Scientist: The target is a restriction endonuclease from Paenibacillaceae.

Target sequence: MSGKLTDTQLITADLHSLSGTDFERLMESYYKDQGYSVERIGGSGDSEVDLILRGKEGYKIAVQCKRWKQNVRNDTVLRLKAGKQVHGCYDAWIVTTSNFTNFARRDAERLNIKLINGIALENKLNAWKKKKRV

Starting binder sequence: MSLEEQLARVIRTDKQIQDALGELSKQLEALEEEDYEAEQQAQQGQPEDEGRRAARQQQMAQLYAQLAYLEGLLEANDKVWDRLQELIAEERAQ

A model of the two together, with the target as the first chain:
Amino acid sequence: MSGKLTDTQLITADLHSLSGTDFERLMESYYKDQGYSVERIGGSGDSEVDLILRGKEGYKIAVQCKRWKQNVRNDTVLRLKAGKQVHGCYDAWIVTTSNFTNFARRDAERLNIKLINGIALENKLNAWKKKKRV
Amino acid sequence: MSLEEQLARVIRTDKQIQDALGELSKQLEALEEEDYEAEQQAQQGQPEDEGRRAARQQQMAQLYAQLAYLEGLLEANDKVWDRLQELIAEERAQ
């Protein structure tokens, strides 16, 4: 087996068993299939933004992907707000395989940052897998 | 040790770090909620004992430091994970 996961292996993997880079690749593939143009920025380095999405409406969305068992904290929300501005995005989303702290949820609400937890993410990915089989 | 054995070790290390982060996060979240409630009570005229507050702040600082350290280890381990996958793919292409 090659060391790099195929798209099928990414889609079927336990989210917590993916490397951080493979999780970003999975999310890139997912959003491309949802109709977004996707630019990967993250990986190694200090970027607060992992993906930039463009929908048919023309708006840029900054997305940060967190493959963690720990809850995402409010400092991550604040850093994404800054990264959104640097990249000229109107919207910002955090997607995690886990959940968010209460303080992260409060800050995200005040800053209009969308939060997608692991349960919501698995529901979206499960729906996606069904469509790809058809 | 083969590249595939090294990769298996890196994946096990990832799981260990992730489990430790989860336990630390639970402890820190509980202290953060205590700190928030104590501040709300102080604003309502019920200030917390200063020694108790200082002890909690010290404990939170220690947990923040451990969490940051483990997050750094996780990031470093992830880079090794990616490199091993690339090397394995290259070896098999020959």
């Amino acid at each position: 087996m090659s060391g790099k996961l195929t798209d099928t292996q990414l889609i079927t993997a336990d989210l917590h068993s993916l490397s951080g880079t493979d999780f970003e690749r999975l999310m890139e593939s997912y959003y491309k299939d949802q109709g977004y143009s996707v630019e990967r920025i993250g990986g190694s380095g200090d970027s607060e933004v992992d993906l930039i999405l463009r929908g048919k409406e023309g708006y840029k969305i900054a997305v940060q992907c967190k493959r963690w068992k720990q809850n995402v904290r409010n400092d991550t929300v604040l850093r994404l707000k800054a990264g959104k501005q640097v990249h000229g995005c109107y919207d910002a989303w955090i997607v995690t395989t886990s959940n968010f702290t209460n303080f992260a949820r409060r800050d995200a609400e005040r800053l209009n940052i969308k939060l997608i937890n692991g349960i919501a993410l698995e529901n979206k990915l499960n729906a996606w897998k069904k469509k790809k089989r058809v | 040790m083969s590249l595939e054995e090294q990769l298996a070790r890196v994946i096990r290390t990832d799981k260990q770090i992730q489990d430790a982060l989860g336990e630390l996060s639970k402890q820190l979240e509980a202290l953060e909620e205590e700190d928030y409630e104590a501040e709300q009570q102080a604003q309502q005229g019920q200030p917390e004992d200063e020694g108790r507050r200082a002890a909690r702040q010290q404990q939170m600082a220690q947990l923040y430091a451990q969490l940051a350290y483990l997050e750094g280890l996780l990031e470093a381990n992830d880079k090794v994970w990616d490199r091993l996958q690339e090397l394995i793919a290259e070896e098999r292409a020959q």

Colleague: The structures and outcomes here are all computed predictions about the interface, not measurements.

Scientist: In the binder, is glutamine 18 to lysine, with alanine 89 to phenylalanine, an upgrade?

Colleague: No, a predicted downgrade, with no reliable pose. Gln18 hydrogen-bonds to the backbone of target Arg67 and Lys69 and lies against Trp68. Lysine would bring positive charge to an already positive loop, though the bulkier ring near target Gly3 could also be responsible.

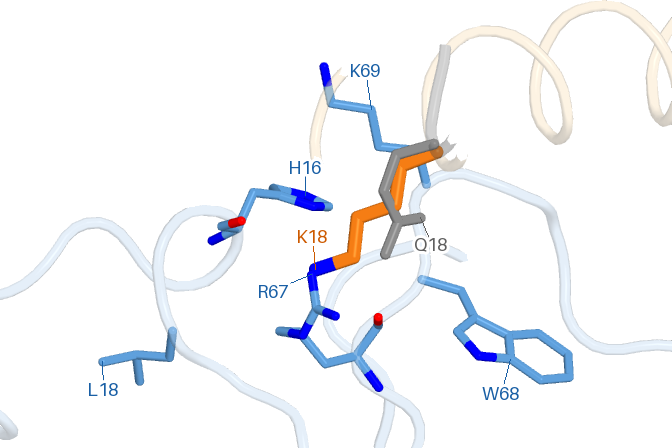
Glutamine 18 to lysine, overlaid on the parent's pose near Arg67, Trp68 and Lys69, with the old side chain gray, the new one orange and target residues blue. Each close-up shows one of several predicted models, with close polar atoms joined by dashes; the text goes by what most predictions agree on, which may be fewer bonds.

Scientist: I need a binder at least as good as the parent. Does glutamine 18 to phenylalanine, with lysine 79 to isoleucine, clear that bar?

Colleague: No, it is predicted to fall short, and its placement is uncertain. Phenylalanine cannot make the side-chain hydrogen bonds of Gln18. Binder Lys79 has no consistent target contact, so position 18 is the likelier cause.

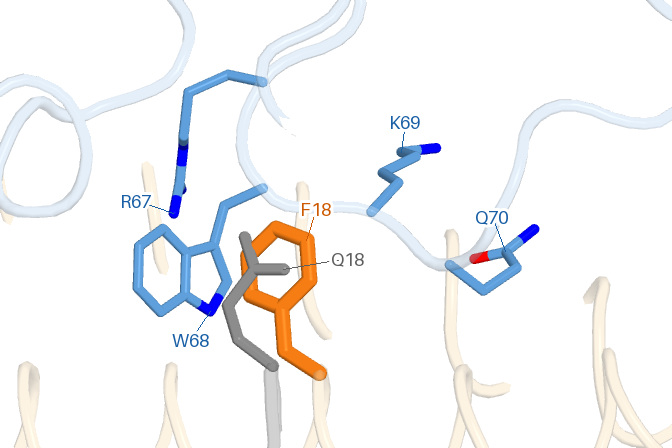
Glutamine 18 to phenylalanine, beside target Arg67, Trp68, Lys69 and Gln70.

Scientist: How does serine 25 to threonine, with glutamate 71 to phenylalanine, fare?

Colleague: It fares worse in the prediction, without a dependable pose. Both original residues only graze the target, Ser25 at Gln70 and Asn71, and Glu71 at Trp68 and Gln70. Such light contacts don't explain the loss.

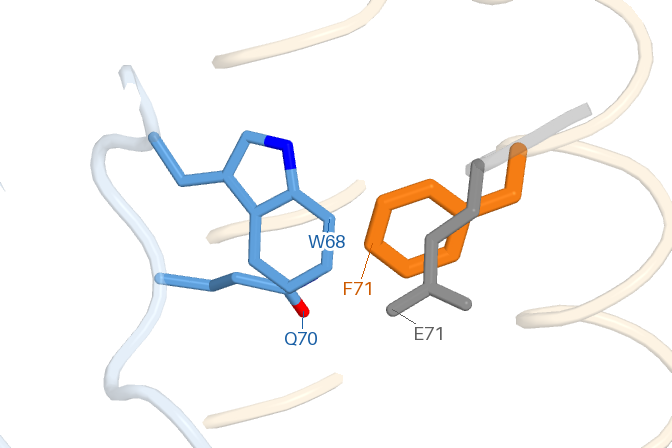
Glutamate 71 to phenylalanine, overlaid on the parent's pose near target Trp68 and Gln70.

Scientist: Does combining aspartate 14 to tryptophan, glutamate 75 to lysine and aspartate 82 to serine weaken or strengthen the association?

Colleague: It greatly strengthens the predicted association, and this mutant becomes the parent. On the first helix, Trp14 trades a salt bridge with target Arg67 for packing against Arg67, Trp68 and Lys69, whose long or aromatic side chains plausibly suit a broad ring. On the second, Ser82 gives up hydrogen bonds to target Ser19 and Thr21, still rests against Thr21, and bonds to Asp22, which an aspartate would tend to repel. Lys75 only brushes the target. Binder Gln18 also gains hydrogen bonds to target Gln70. No single substitution can take the credit.

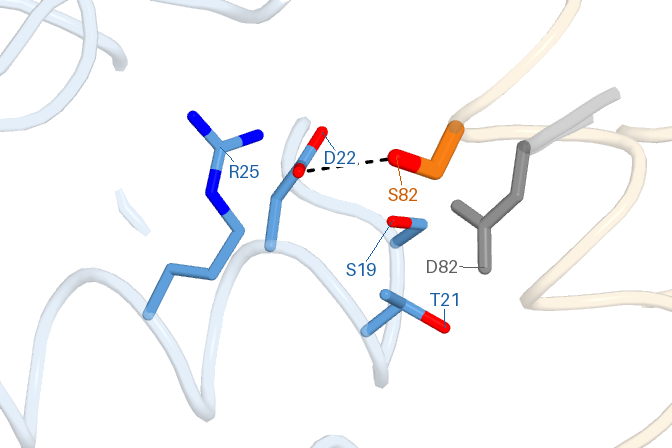
Aspartate 82 to serine, beside target Ser19, Thr21, Asp22 and Arg25.

Scientist: I'm curious whether leucine 74 to alanine, serine 82 to asparagine and alanine 93 to serine together leave the target bound more firmly.

Colleague: No, far less firmly by prediction, with no trustworthy pose. Alanine would shrink the hydrophobic contact of Leu74 with target Trp68, and asparagine may disturb the bond to target Asp22. Binder Ala93 has no regular contact to lose.

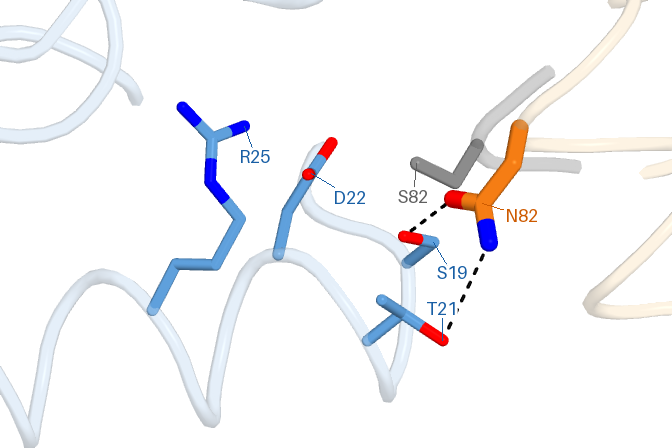
Serine 82 to asparagine, beside target Ser19, Thr21, Asp22 and Arg25.

Scientist: Is serine 25 to glutamine an upgrade?

Colleague: No, a large predicted downgrade, and the binder finds no clear placement. In this parent Ser25 just reaches target Arg73 and Thr101, so I suspect there is little room for a longer side chain.

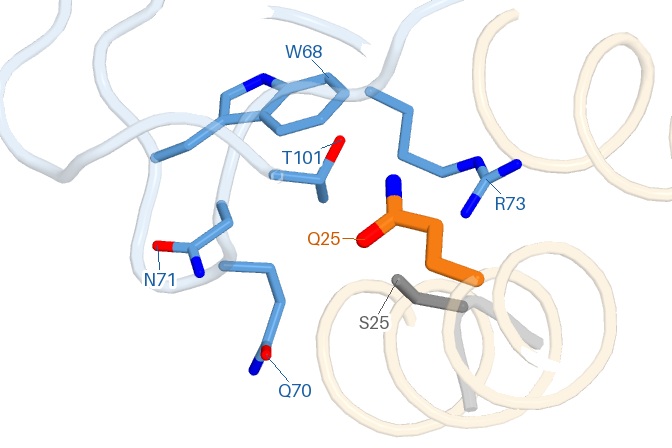
Serine 25 to glutamine, overlaid on the parent's pose near target Gln70, Arg73 and Thr101.

Scientist: Does glutamate 32 to methionine, with serine 82 to asparagine, at least match the parent?

Colleague: No, it is predicted to fall far short, and the pose is unreliable. Glu32 forms a salt bridge with target Arg73 and lies against Phe103. Methionine cannot keep that bridge, but asparagine again replaces the serine bonded to target Asp22, so either could be responsible.

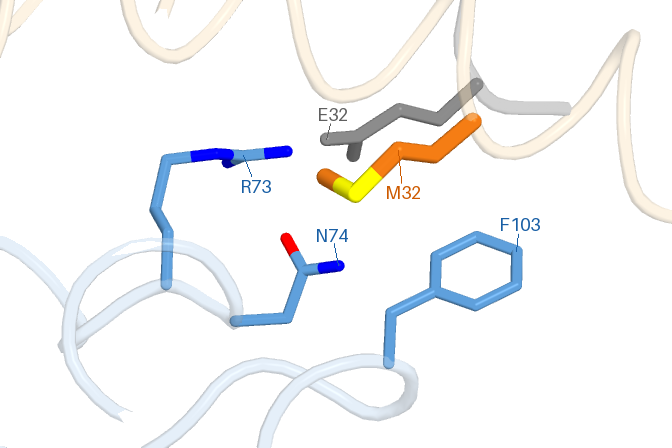
Glutamate 32 to methionine, beside target Arg73, Asn74 and Phe103.

Scientist: How does tryptophan 14 to tyrosine, with glutamate 32 to tryptophan, compare?

Colleague: It is predicted to fare much worse, with no convincing pose. Tyrosine offers a smaller ring to the target's Arg67 to Lys69 stretch, while tryptophan puts rigid bulk beside target Arg73 and Phe103. Their effects can't be separated.

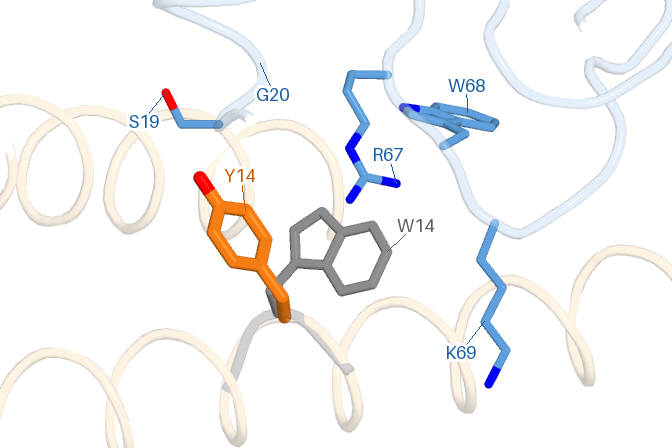
Tryptophan 14 to tyrosine, overlaid on the parent's pose near target Arg67, Trp68 and Lys69.

Scientist: Does glycine 22 to leucine, with serine 25 to tryptophan, weaken or strengthen binding?

Colleague: It sharply weakens predicted binding and leaves the placement unresolved. Gly22 skims target Gln70, and Ser25 skims Arg73 and Thr101. Enlarging two small residues on one helix face may hold that helix away from the target.

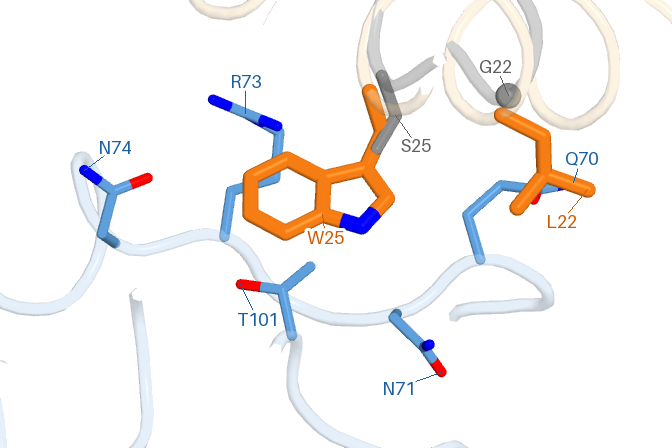
Serine 25 to tryptophan and glycine 22 to leucine, overlaid on the parent's pose near target Gln70, Arg73 and Thr101.

Scientist: Would leucine 21 to isoleucine, with glutamate 90 to leucine, hold the target more firmly?

Colleague: Yes, more firmly in the model, so this becomes the parent. Leu21 only grazed target Gln70, whereas Ile21 nestles against both Gln70 and Trp68. Leu90 touches target Gly3 less than glutamate did. Binder Glu32 gains a hydrogen bond to target Asn74, and binder Glu71 a salt bridge to Lys66. Isoleucine's branched shape may fit better, but it isn't tested alone.

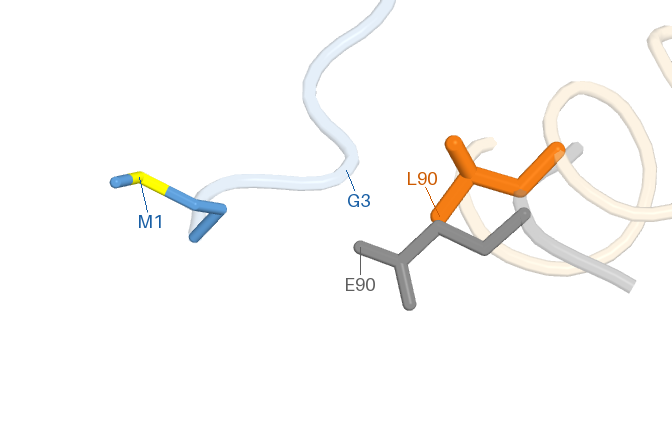
Glutamate 90 to leucine, beside target Met1 and Gly3.

Scientist: Is serine 82 to asparagine, by itself, an upgrade?

Colleague: No, a steep predicted downgrade, with no secure pose. Serine's short hydroxyl side chain seems to fit against target Thr21 and Asp22 in a way the amide doesn't. This substitution could account for both earlier losses that included it.

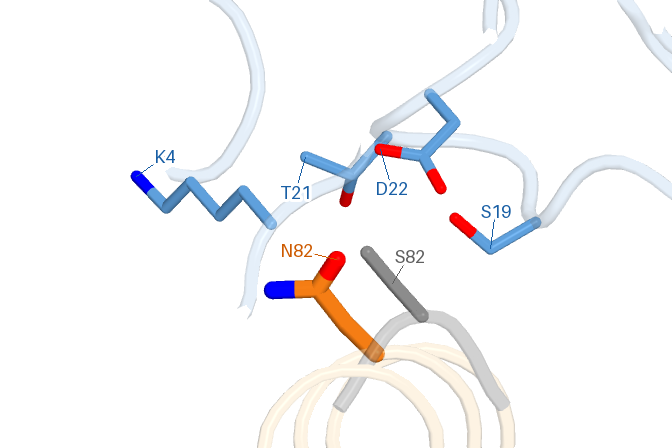
Serine 82 to asparagine, beside target Ser19, Thr21 and Asp22.

Scientist: Does serine 25 to tryptophan, with tryptophan 81 to alanine, reach the parent's standard?

Colleague: No, the prediction puts it far below, without a settled pose. Ser25 now hydrogen-bonds to target Arg73, and Trp81 covers target Leu18 and Ser19. The mutant probably crowds one site while emptying the other.

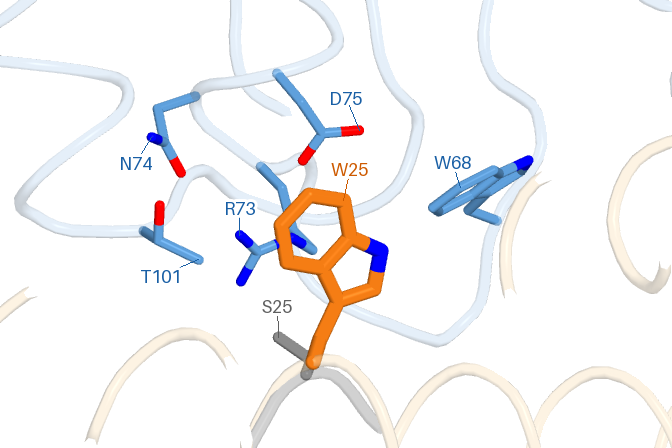
Serine 25 to tryptophan, overlaid on the parent's pose near target Arg73, Asn74 and Thr101.

Scientist: How does tryptophan 14 to aspartate fare?

Colleague: Much worse in the prediction, and its placement is doubtful. This restores the starting residue and removes the ring lying across target Arg67, Trp68 and Lys69. Although that loop is positive, broad packing appears to be worth more here than a possible salt bridge.

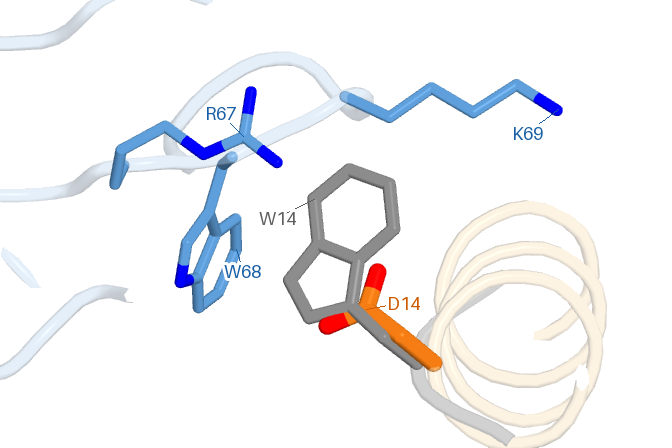
Tryptophan 14 to aspartate, overlaid on the parent's pose near target Arg67, Trp68 and Lys69.

Scientist: Does glutamate 32 to methionine, alone, weaken or strengthen the association?

Colleague: It strengthens the modelled association, and this becomes the parent. Met32 gives up the bonds to target Arg73 and Asn74 but stays against Phe103, a natural partner for a flexible hydrophobic chain. Arg73 loses contacts with binder Ser25 and Leu28, and instead meets binder Leu67 and forms a salt bridge with Glu71. Binder Asp78 gains a hydrogen bond to target Thr21, while Ile21 loses its contact with target Trp68. The rearrangement may matter as much as the methionine, whose benefit was probably masked earlier by Asn82.

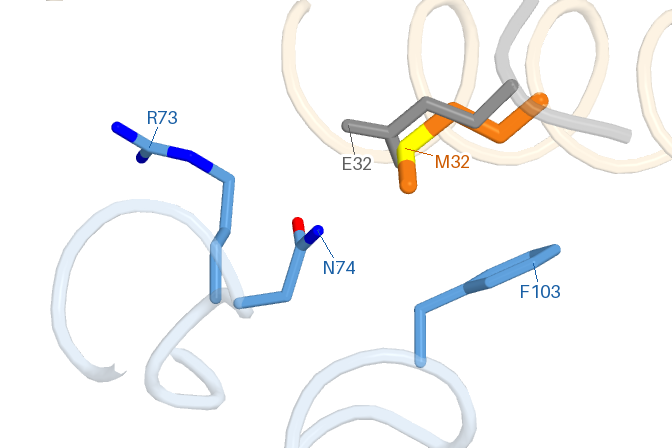
Glutamate 32 to methionine, beside target Arg73, Asn74 and Phe103.

Scientist: I wonder whether leucine 67 to isoleucine, with tryptophan 81 to phenylalanine, gives a firmer hold.

Colleague: No, the predicted hold is much looser. Ile67 still meets target Arg73, and Phe81 still meets Leu18 and Ser19. However, binder Ile21 loses its packing on target Gln70, and binder Leu74 its packing on Trp68. These conservative substitutions may shift how the helices sit.

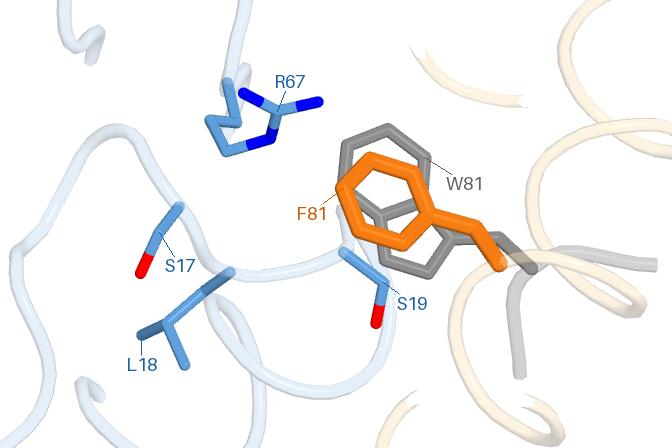
Tryptophan 81 to phenylalanine, beside target Ser17, Leu18, Ser19 and Arg67.

Scientist: Is aspartate 19 to tyrosine an upgrade?

Colleague: No, a major predicted downgrade, with no credible pose. Asp19 forms a salt bridge with target Lys69, which neutral tyrosine cannot replace. At this position the charge seems to matter.

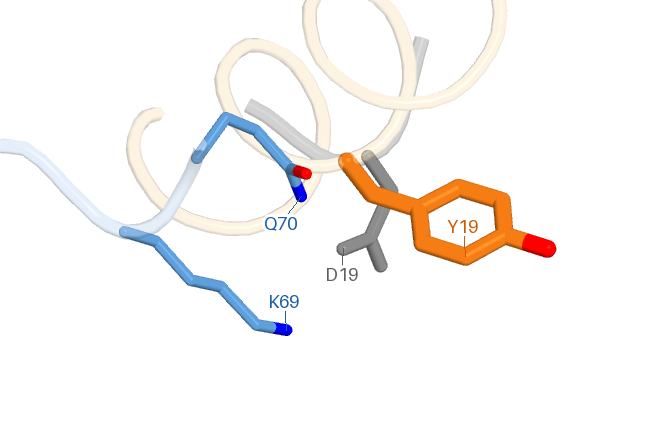
Aspartate 19 to tyrosine, beside target Lys69 and Gln70.

Scientist: Is tyrosine 64 to leucine at least as good as the parent?

Colleague: No, it is predicted to fall well short, and its position is uncertain. Tyr64 rests against target Asp75. Leucine is shorter and wholly nonpolar, so it may be a poor neighbor for that acidic residue.

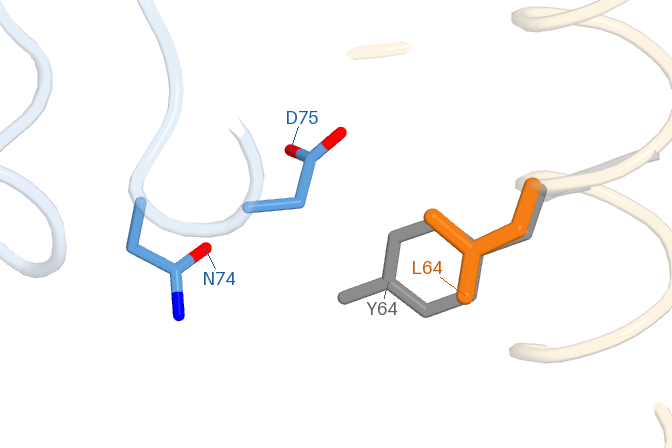
Tyrosine 64 to leucine, beside target Asn74 and Asp75.

Scientist: How does isoleucine 21 to leucine, with serine 25 to tyrosine and leucine 67 to asparagine, fare?

Colleague: Far worse by prediction, and the binder adopts a different pose. Leu21 has no lasting contact where isoleucine met target Gln70. Tyr25 lies against target Leu78, Lys81 and Ala82, and Asn67 leaves Arg73 to graze Lys81 and Leu111. These new contacts reflect a displaced binder, and the cause can't be pinned on one substitution.

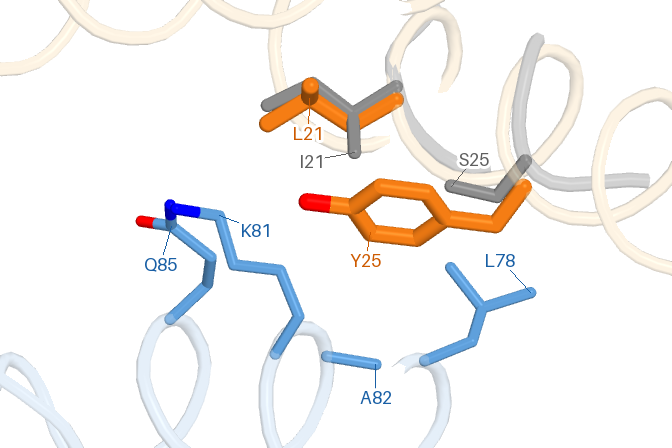
Serine 25 to tyrosine and isoleucine 21 to leucine, with the parent overlaid on the new pose near target Leu78, Lys81 and Ala82.

Scientist: Which design comes out best overall?

Colleague: The parent carrying Trp14, Ile21, Met32, Lys75, Ser82 and Leu90. It is predicted to bind far better than the starting design, with a confidently modelled interface.

Its sequence is: MSLEEQLARVIRTWKQIQDAIGELSKQLEALMEEDYEAEQQAQQGQPEDEGRRAARQQQMAQLYAQLAYLEGLLKANDKVWSRLQELIALERAQ

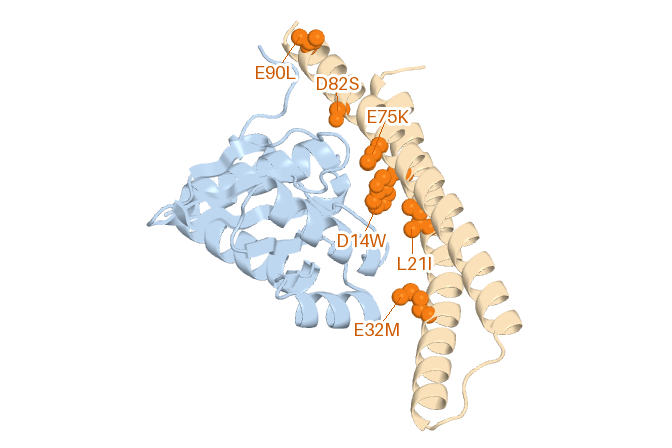
The whole final complex, with the target pale blue, the binder pale orange and side chains that differ from the start as orange spheres.

Scientist: So what does this target want from a binder?

Colleague: The predictions favor a close fit around the target's Arg67 to Gln70 loop. The binder supplies tryptophan at 14 for broad packing, glutamine at 18 for backbone hydrogen bonds, aspartate at 19 for Lys69, and isoleucine at 21 and leucine at 74 against Gln70 and Trp68. Farther along, they favor methionine at 32 against target Phe103, tyrosine at 64 against Asp75, and Leu67 and Glu71 around Arg73. Binder Asp78 and Trp81 cover target Leu18 to Thr21. Support is firmest for positions 14, 19, 32, 64 and 82, where single substitutions isolate the effect.

They also favor serine at binder positions 25 and 82, although neither is a prominent contact in the final model. What they disfavor is enlarging 25, placing asparagine at 82, removing the charge at 19, or giving up the large aromatic rings at 14, 64 and probably 81.